# Minibinder design against a Bacillus DUF3846 domain-containing protein

Target: MSETIRLIQIDGKTAYIKEVPNTLESLKDLIGGGYLESFPFGFGFIGLCDEDGLMKELPKNPLGIAGLMIVSKYDSTRHGELGSLTDEDIEQIQSLIVQKGIHFLK

Starting binder: MSKKKKFTKEYRKKLKKNIQRTINRLSFIIQILEDNYKELTPEQKKTLRELKKVLRGLEKLRDNLSPESEEEFKKLRDKRDEFKFKYKFPFP

Folding the sequences together gives this model.
Amino acid sequence: MSETIRLIQIDGKTAYIKEVPNTLESLKDLIGGGYLESFPFGFGFIGLCDEDGLMKELPKNPLGIAGLMIVSKYDSTRHGELGSLTDEDIEQIQSLIVQKGIHFLK
Amino acid sequence: MSKKKKFTKEYRKKLKKNIQRTINRLSFIIQILEDNYKELTPEQKKTLRELKKVLRGLEKLRDNLSPESEEEFKKLRDKRDEFKFKYKFPFP
């Protein structure tokens, strides 16, 4: 609970920058409390979403992902752990998602 | 409560498909660990054994669906996450 990470949550057409504890519980909460499923997002980033999103018939975002979604990355210094997105990472992700009509709420 | 109302042929097909996706992803992780068995720590070898038990449980569940299967599916995934997250496996 003591360490937080910075990541992006996508809800429909809106993206949010979040800082949350780097725990499974916090990540599950960001996607609505379900089981997590991961997928490659592009450029070394990792997407996370609800493993049951299709079965639950959750609404798809413009990227085709059912329900709430997280964009994150692995920590380069701790194998198998997520790390914080840098400002440069966020700019890169913004350029990728704006093409699909997804905008940060700031 | 009235889980029988939901347990239609179409619901069972969707649930079976969802369980199969989980099986496929877990099998991939297990194969990676088995391919690197010599380099695993004792705790990672224990995790591999437990994940294999979860995989076998998922396969049995996929092949024998009942109105209680959704709850069993959750229990199996809780066990998967317990071992996967505790030992910091990379997400697939």

All structures here are computed, and every effect on binding is a prediction drawn from them, not a measurement.

## Helices 1 and 3 and the tail

The first variant combines K14L, K74W, R77Y and F91L. Binder K14 forms a salt bridge with target E57, K74 and R77 lie against target Y35, R77 pairs with target E51 and D52, and F91 meets target S38, Y74 and L82. The changes make predicted binding much weaker. No reliable complex emerges, but losing positive charges beside acidic partners is a plausible cause.

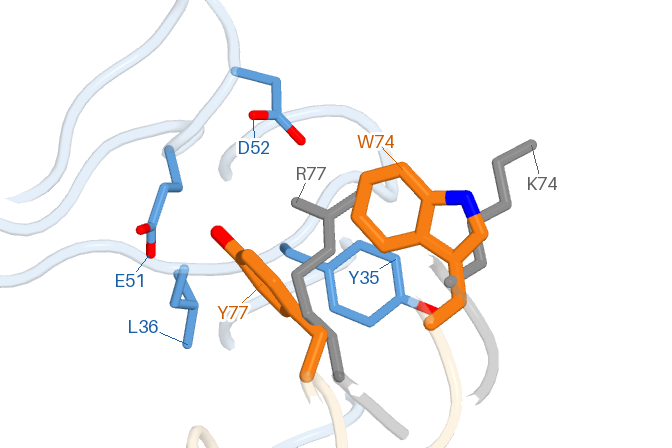
R77Y and K74W near target Y35, E51 and D52, with old side chains gray, new ones orange and target residues blue. Throughout, dashed lines are the polar contacts of just the one model drawn; only those that persist from model to model count as bonds in the text.

Y11K, K14P and R77N alter the same salt bridges and replace a tyrosine resting on target M55. Carrying them, the binder forms a far weaker predicted interaction than the starting design. Its placement is uncertain; asparagine lacks arginine's charge, and proline may also disrupt helix 1.

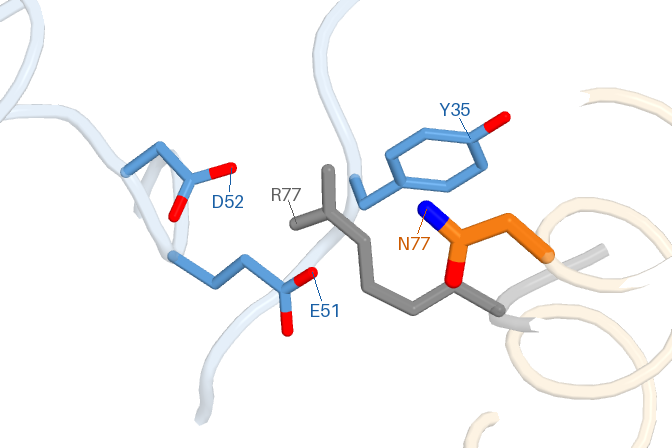
R77N with target Y35, E51 and D52.

R77Y, F85Y and F91G change the arginine and two tail residues, including F85, which lies against target T23 and L24. In short, the prediction is much worse. The model cannot settle on a complex. R77 substitution is the common thread so far, though always alongside other changes.

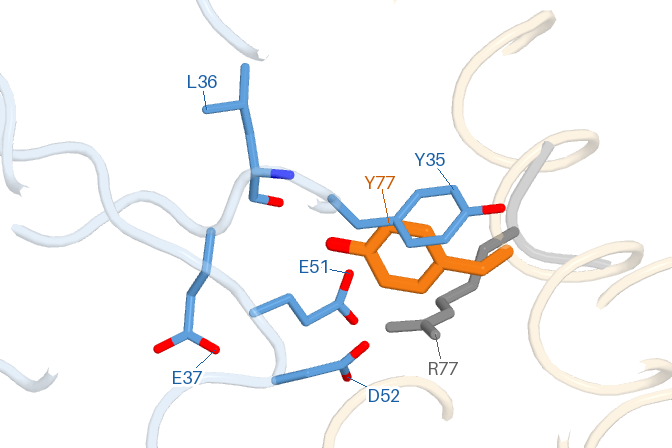
R77Y, laid onto the earlier pose, with target Y35, E51 and D52.

L15F, R21K, R80E and K88F replace a leucine touching target M55 and the salt-bridge partners of target E37, E51 and E81, respectively. This variant is probably a far weaker binder. It has no dependable placement, perhaps partly because R80E would set a negative charge against target E51.

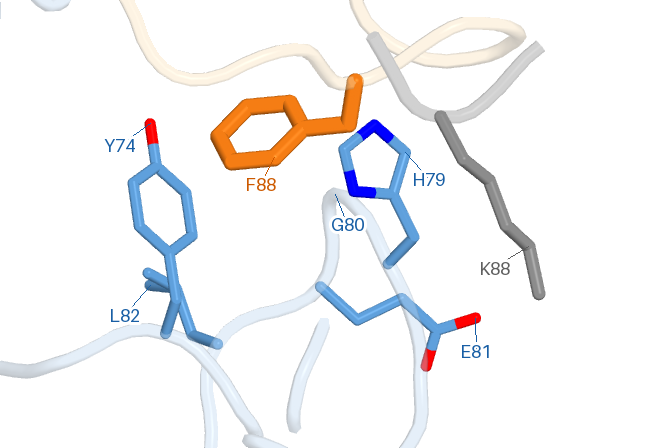
K88F, laid onto the earlier pose, with target Y74, G80, E81 and L82.

Of the residues replaced in E10A, Q44K, K74N and K86I, only K74 has a steady partner, resting on target Y35 and hydrogen-bonding to it through the backbone. With these changes, the binder is expected to bind more tightly, and it becomes the working design. N74 keeps both interactions, and K44 brushes target H79. As the binder shifts, its Y87 reaches target L24, while its R25 leaves target E37. These exchanges do not clearly explain the gain.

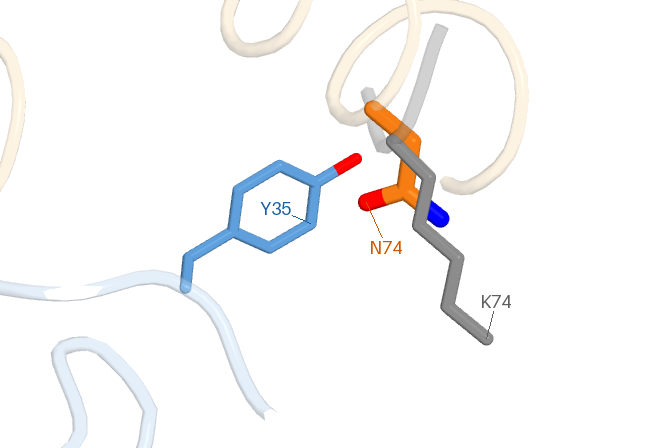
K74N with target Y35.

## Contacts around target M55, S38 and L24

K14F, N18I and P90N replace the lysine paired with target E57, an asparagine that hydrogen-bonds to target D52 and touches M55, and a proline grazing target Y74. With them in place, predicted binding falls. I18 still touches target M55, but F14 and N90 find no partner. Losing the polar links to the target's acids may be the cost.

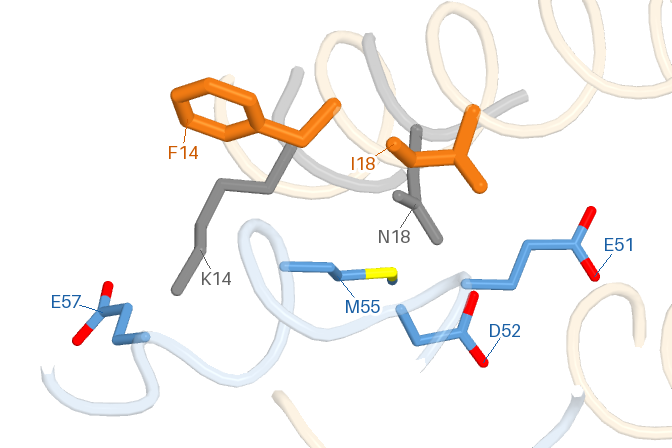
N18I and K14F with target D52, M55 and E57.

Y11E, K14R, T47N and Y87I remove tyrosines resting on target M55 and L24 and alter the partner of target E57; T47 has no steady contact. They make predicted binding weaker. In the shifted complex, I87 makes a backbone hydrogen bond to target Y74, but E11 is unengaged. The binder's links to target E57 and D52, and K88's salt bridge to target E81, disappear, which may outweigh the new contacts.

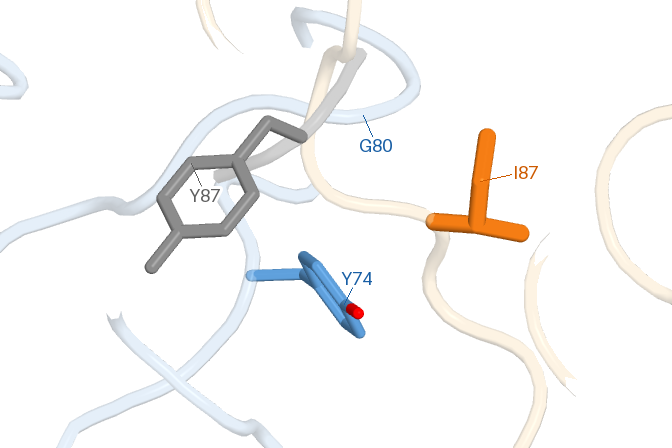
Y87I with target Y74 and G80, the old binder laid onto the new pose.

Next come R25L, F73L, D78N and F91D. R25 hydrogen-bonds to target S38, F73 grazes target D52, D78 lies against and hydrogen-bonds to target Y35, and F91 by now has no steady partner. The modeled interaction is much weaker than the working design's. N78 keeps its contacts, but L25 only leans on target E37, and the tail lets go of target L24 and E81. Those losses and the missing bonds to target S38 may all contribute.

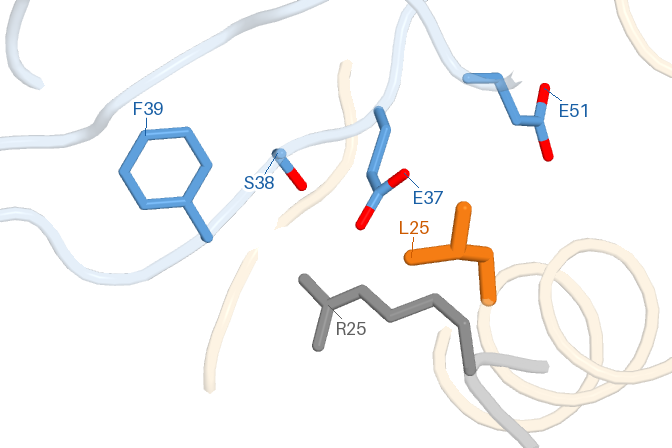
R25L with target E37, S38 and F39.

Y11E, Y87I and P90A give up side chains touching target M55, L24 and, lightly, Y74. In a word, the prediction is worse. None of the replacements finds a steady partner, and binder K88 again leaves target E81. Contacts appear to be lost with little in return.

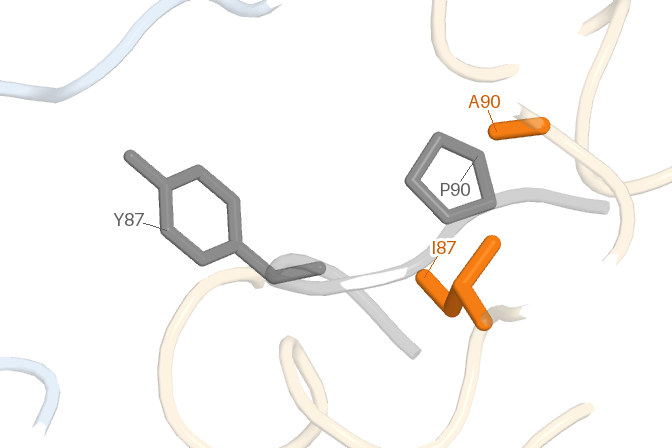
Y87I and P90A, the old binder laid onto the new pose, with no target residue near enough to draw.

R21Y, N74I and R77H change the arginines paired with target E37, E51 and D52, and the asparagine beside target Y35. The result is probably a much weaker binder. No trustworthy complex forms in the model; tyrosine and a mostly neutral histidine are likely poor substitutes at this acidic patch.

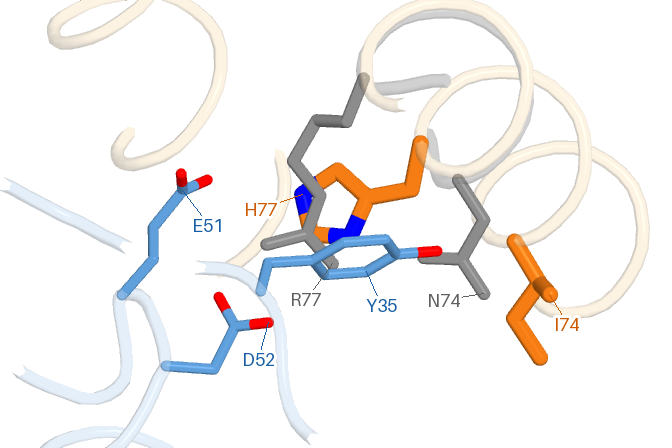
R77H and N74I with target Y35, E51 and D52.

## The target strand at E37–P40 and the loop at H79–L82

T22S, R25S and Y87I shrink residues that hydrogen-bond to target E51, hydrogen-bond to target S38, and rest on target L24, respectively. The binder is expected to bind more tightly, and this becomes the working design. S22 keeps its bond, S25 touches target E37 and bonds to the S38 backbone, and I87 skims target E81. Binder F28 settles onto target S38, F39 and P40, although the salt bridges from binder K14 and K88 are lost. A small polar residue at 25 may let helix 1 approach the strand. Y87I also appears in variants predicted to be weaker, so it is no guarantee of a gain.

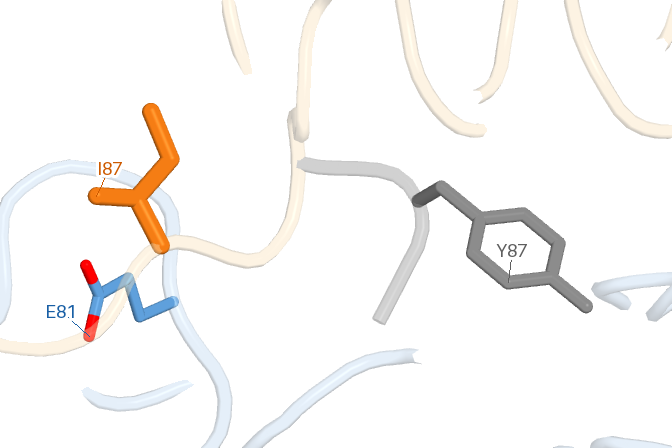
Y87I with target E81, the old binder laid onto the new pose.

S25I, L33Q and N36D replace that serine and residues lightly touching target G80 and S76. With them in place, predicted binding falls sharply. I25 only grazes target E37, Q33 and D36 are unengaged, and binder F28 lifts off target S38 and F39. Isoleucine cannot supply serine's side-chain hydrogen bond and may crowd the strand.

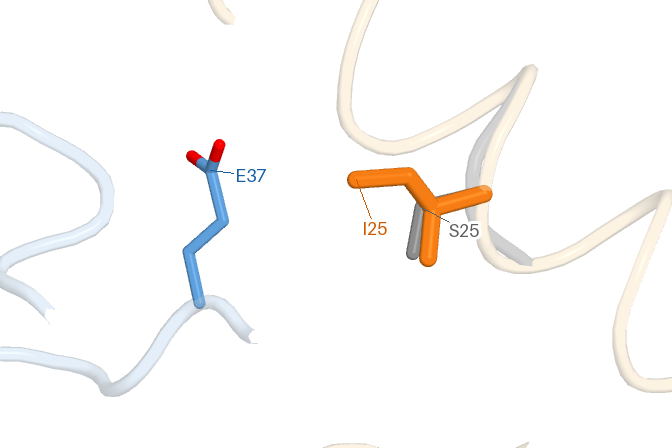
S25I with target E37, the old binder laid onto the new pose.

S25Y, D81V, I86P and K88H alter the serine again, along with D81, which touches target L24 and pairs with K28; I86, which rests on target L82; and K88, which skims target N22, T23 and E81. They make predicted binding far weaker. The model gives no reliable placement, but bulk at 25 and the loss of D81's charge are both suspects.

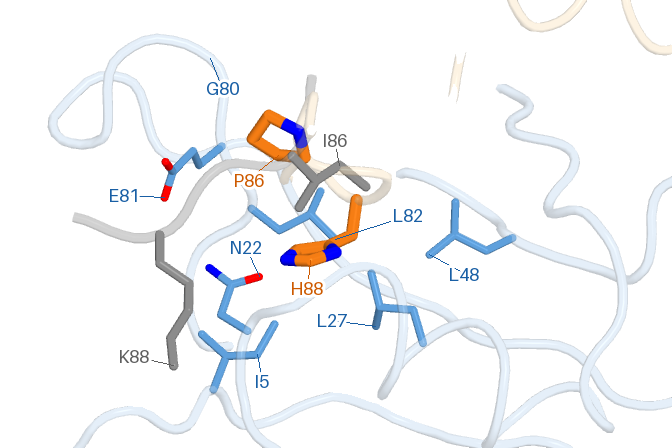
K88H and I86P, laid onto the earlier pose, with target N22, L27, E81 and L82.

R80K, K88G and P90G change an arginine paired with target E51, that loosely engaged lysine, and a proline with no steady partner. Carrying them, the binder forms a stronger predicted interaction and becomes the working design. K80 only brushes target L36, while G88 makes a backbone-to-backbone hydrogen bond with target G80. The glycines may let the tail bend into place, though no change is tested alone.

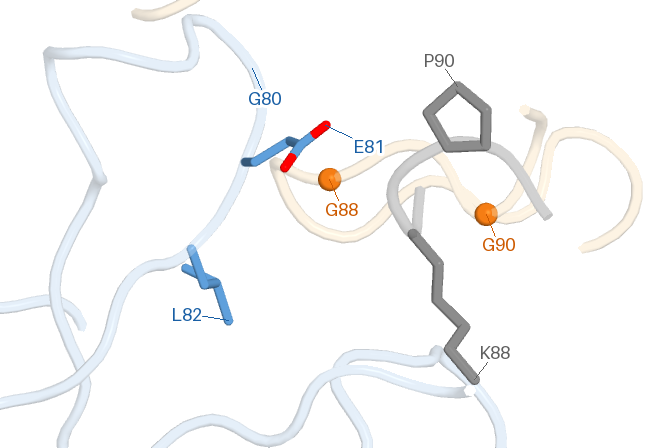
K88G and P90G with target G80, E81 and L82, the old binder laid onto the new pose.

## Helix 3 and target Y35

S25Q, F73W, D78Y and I86V affect the serine bonded to target S38, a light contact with target E51, the aspartate bonded to target Y35, and an isoleucine now resting on target L24 and L27. The prediction, briefly, is much worse. Q25 and Y78 lack their predecessors' hydrogen bonds, V86 is unengaged, and binder F28 leaves the strand. A new salt bridge from binder K80 to target E51 apparently cannot compensate.

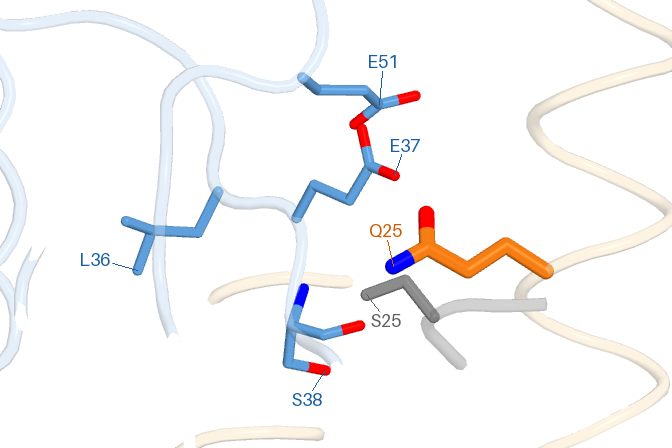
S25Q with target E37, S38 and E51.

Among the residues replaced in K38D, D78S and P92Q, only D78 has a steady partner, target Y35. This variant is probably a weaker binder. S78 merely grazes that tyrosine, binder N74 loses its backbone bond to it, and D38 and Q92 find no partner. Serine may be too short to hold the ring.

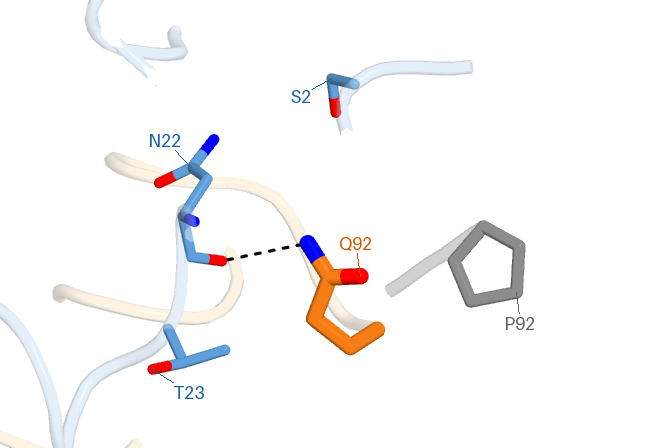
P92Q with target S2, N22 and T23, the old binder laid onto the new pose.

N18W, L40S, R77F and F89R replace both the asparagine and the arginine that engage target D52, plus residues skimming the target's H79–E81 loop. The binder is expected to bind far less tightly. Its position is unresolved, plausibly because large aromatics cannot reproduce those polar interactions.

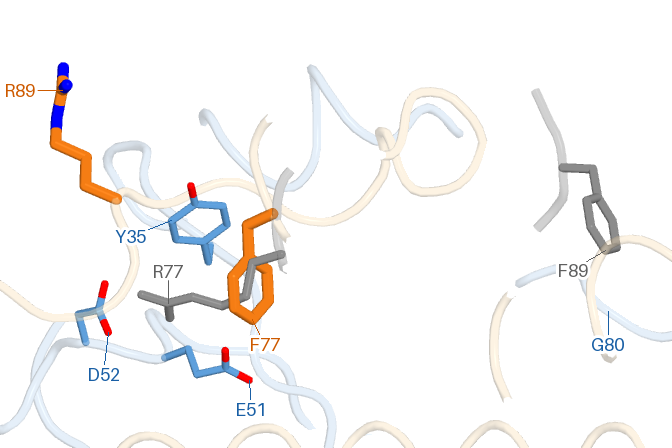
F89R and R77F, laid onto the earlier pose, with target Y35, E51, D52 and G80.

I29L, E39F, R77V and K80E change an isoleucine against target S38, the arginine between target Y35, E51 and D52, and light contacts with target H79 and L36. With them in place, predicted binding falls steeply. No credible complex emerges; removing positive charges and adding an acid near target E51 probably works against binding.

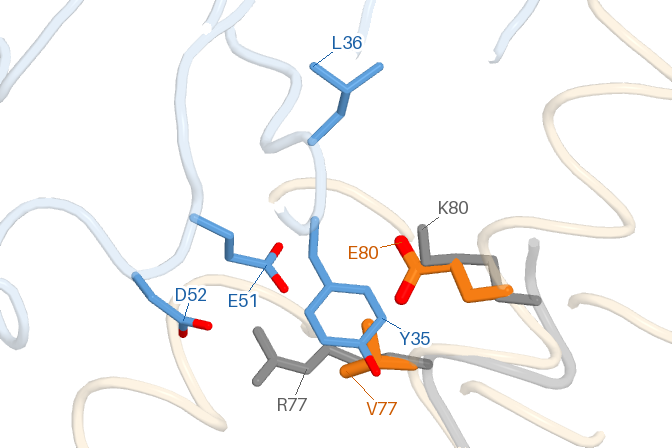
R77V and K80E, laid onto the earlier pose, with target Y35, L36, E51 and D52.

## What the predictions favor

The best design carries E10A, T22S, R25S, Q44K, K74N, R80K, K86I, Y87I, K88G and P90G. Its interface is modeled with confidence, and it is predicted to bind far better than the starting binder.

Best design: MSKKKKFTKAYRKKLKKNIQRSINSLSFIIQILEDNYKELTPEKKKTLRELKKVLRGLEKLRDNLSPESEEEFNKLRDKKDEFKFIIGFGFP

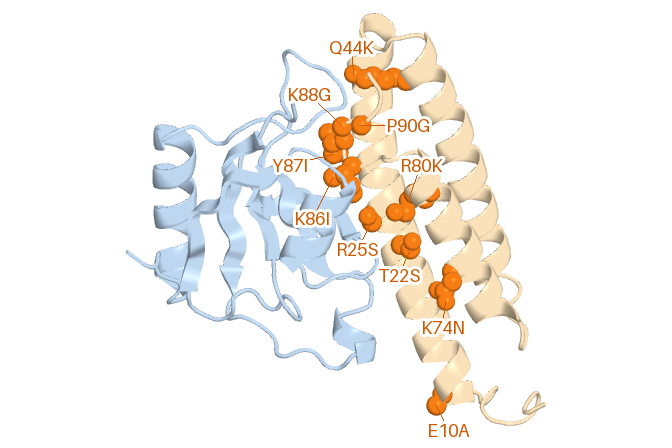
The final complex, with the target pale blue, the binder pale orange and side chains that differ from the start as orange spheres.

The predictions favor positive and polar side chains facing the target's acids: binder R77 at E51 and D52, R21 at E37, K44 at E81, and N18 and S22 hydrogen-bonding to D52 and E51. Every variant replacing R77 loses a reliable placement, although each also has other changes. Beside target Y35, the binder needs a hydrogen-bonding side chain that reaches the ring, such as D78, while binder D81 pairs with target K28.

At the target strand, they favor a small serine at binder 25, with aromatic F28 lying across target S38–P40 and I46, and hydrophobic I29 and I32 alongside. In the tail, they favor isoleucines at 86 and 87, against target L24 and L27 and target I46, Y74 and L82, respectively, followed by G88 bonding to the backbone of target G80.

They argue against replacing R77, enlarging S25, swapping D78 for serine or tyrosine, and placing an acid at binder 80. Not every salt bridge needs keeping: those from binder 14, 80 and 88 are all absent from the best design.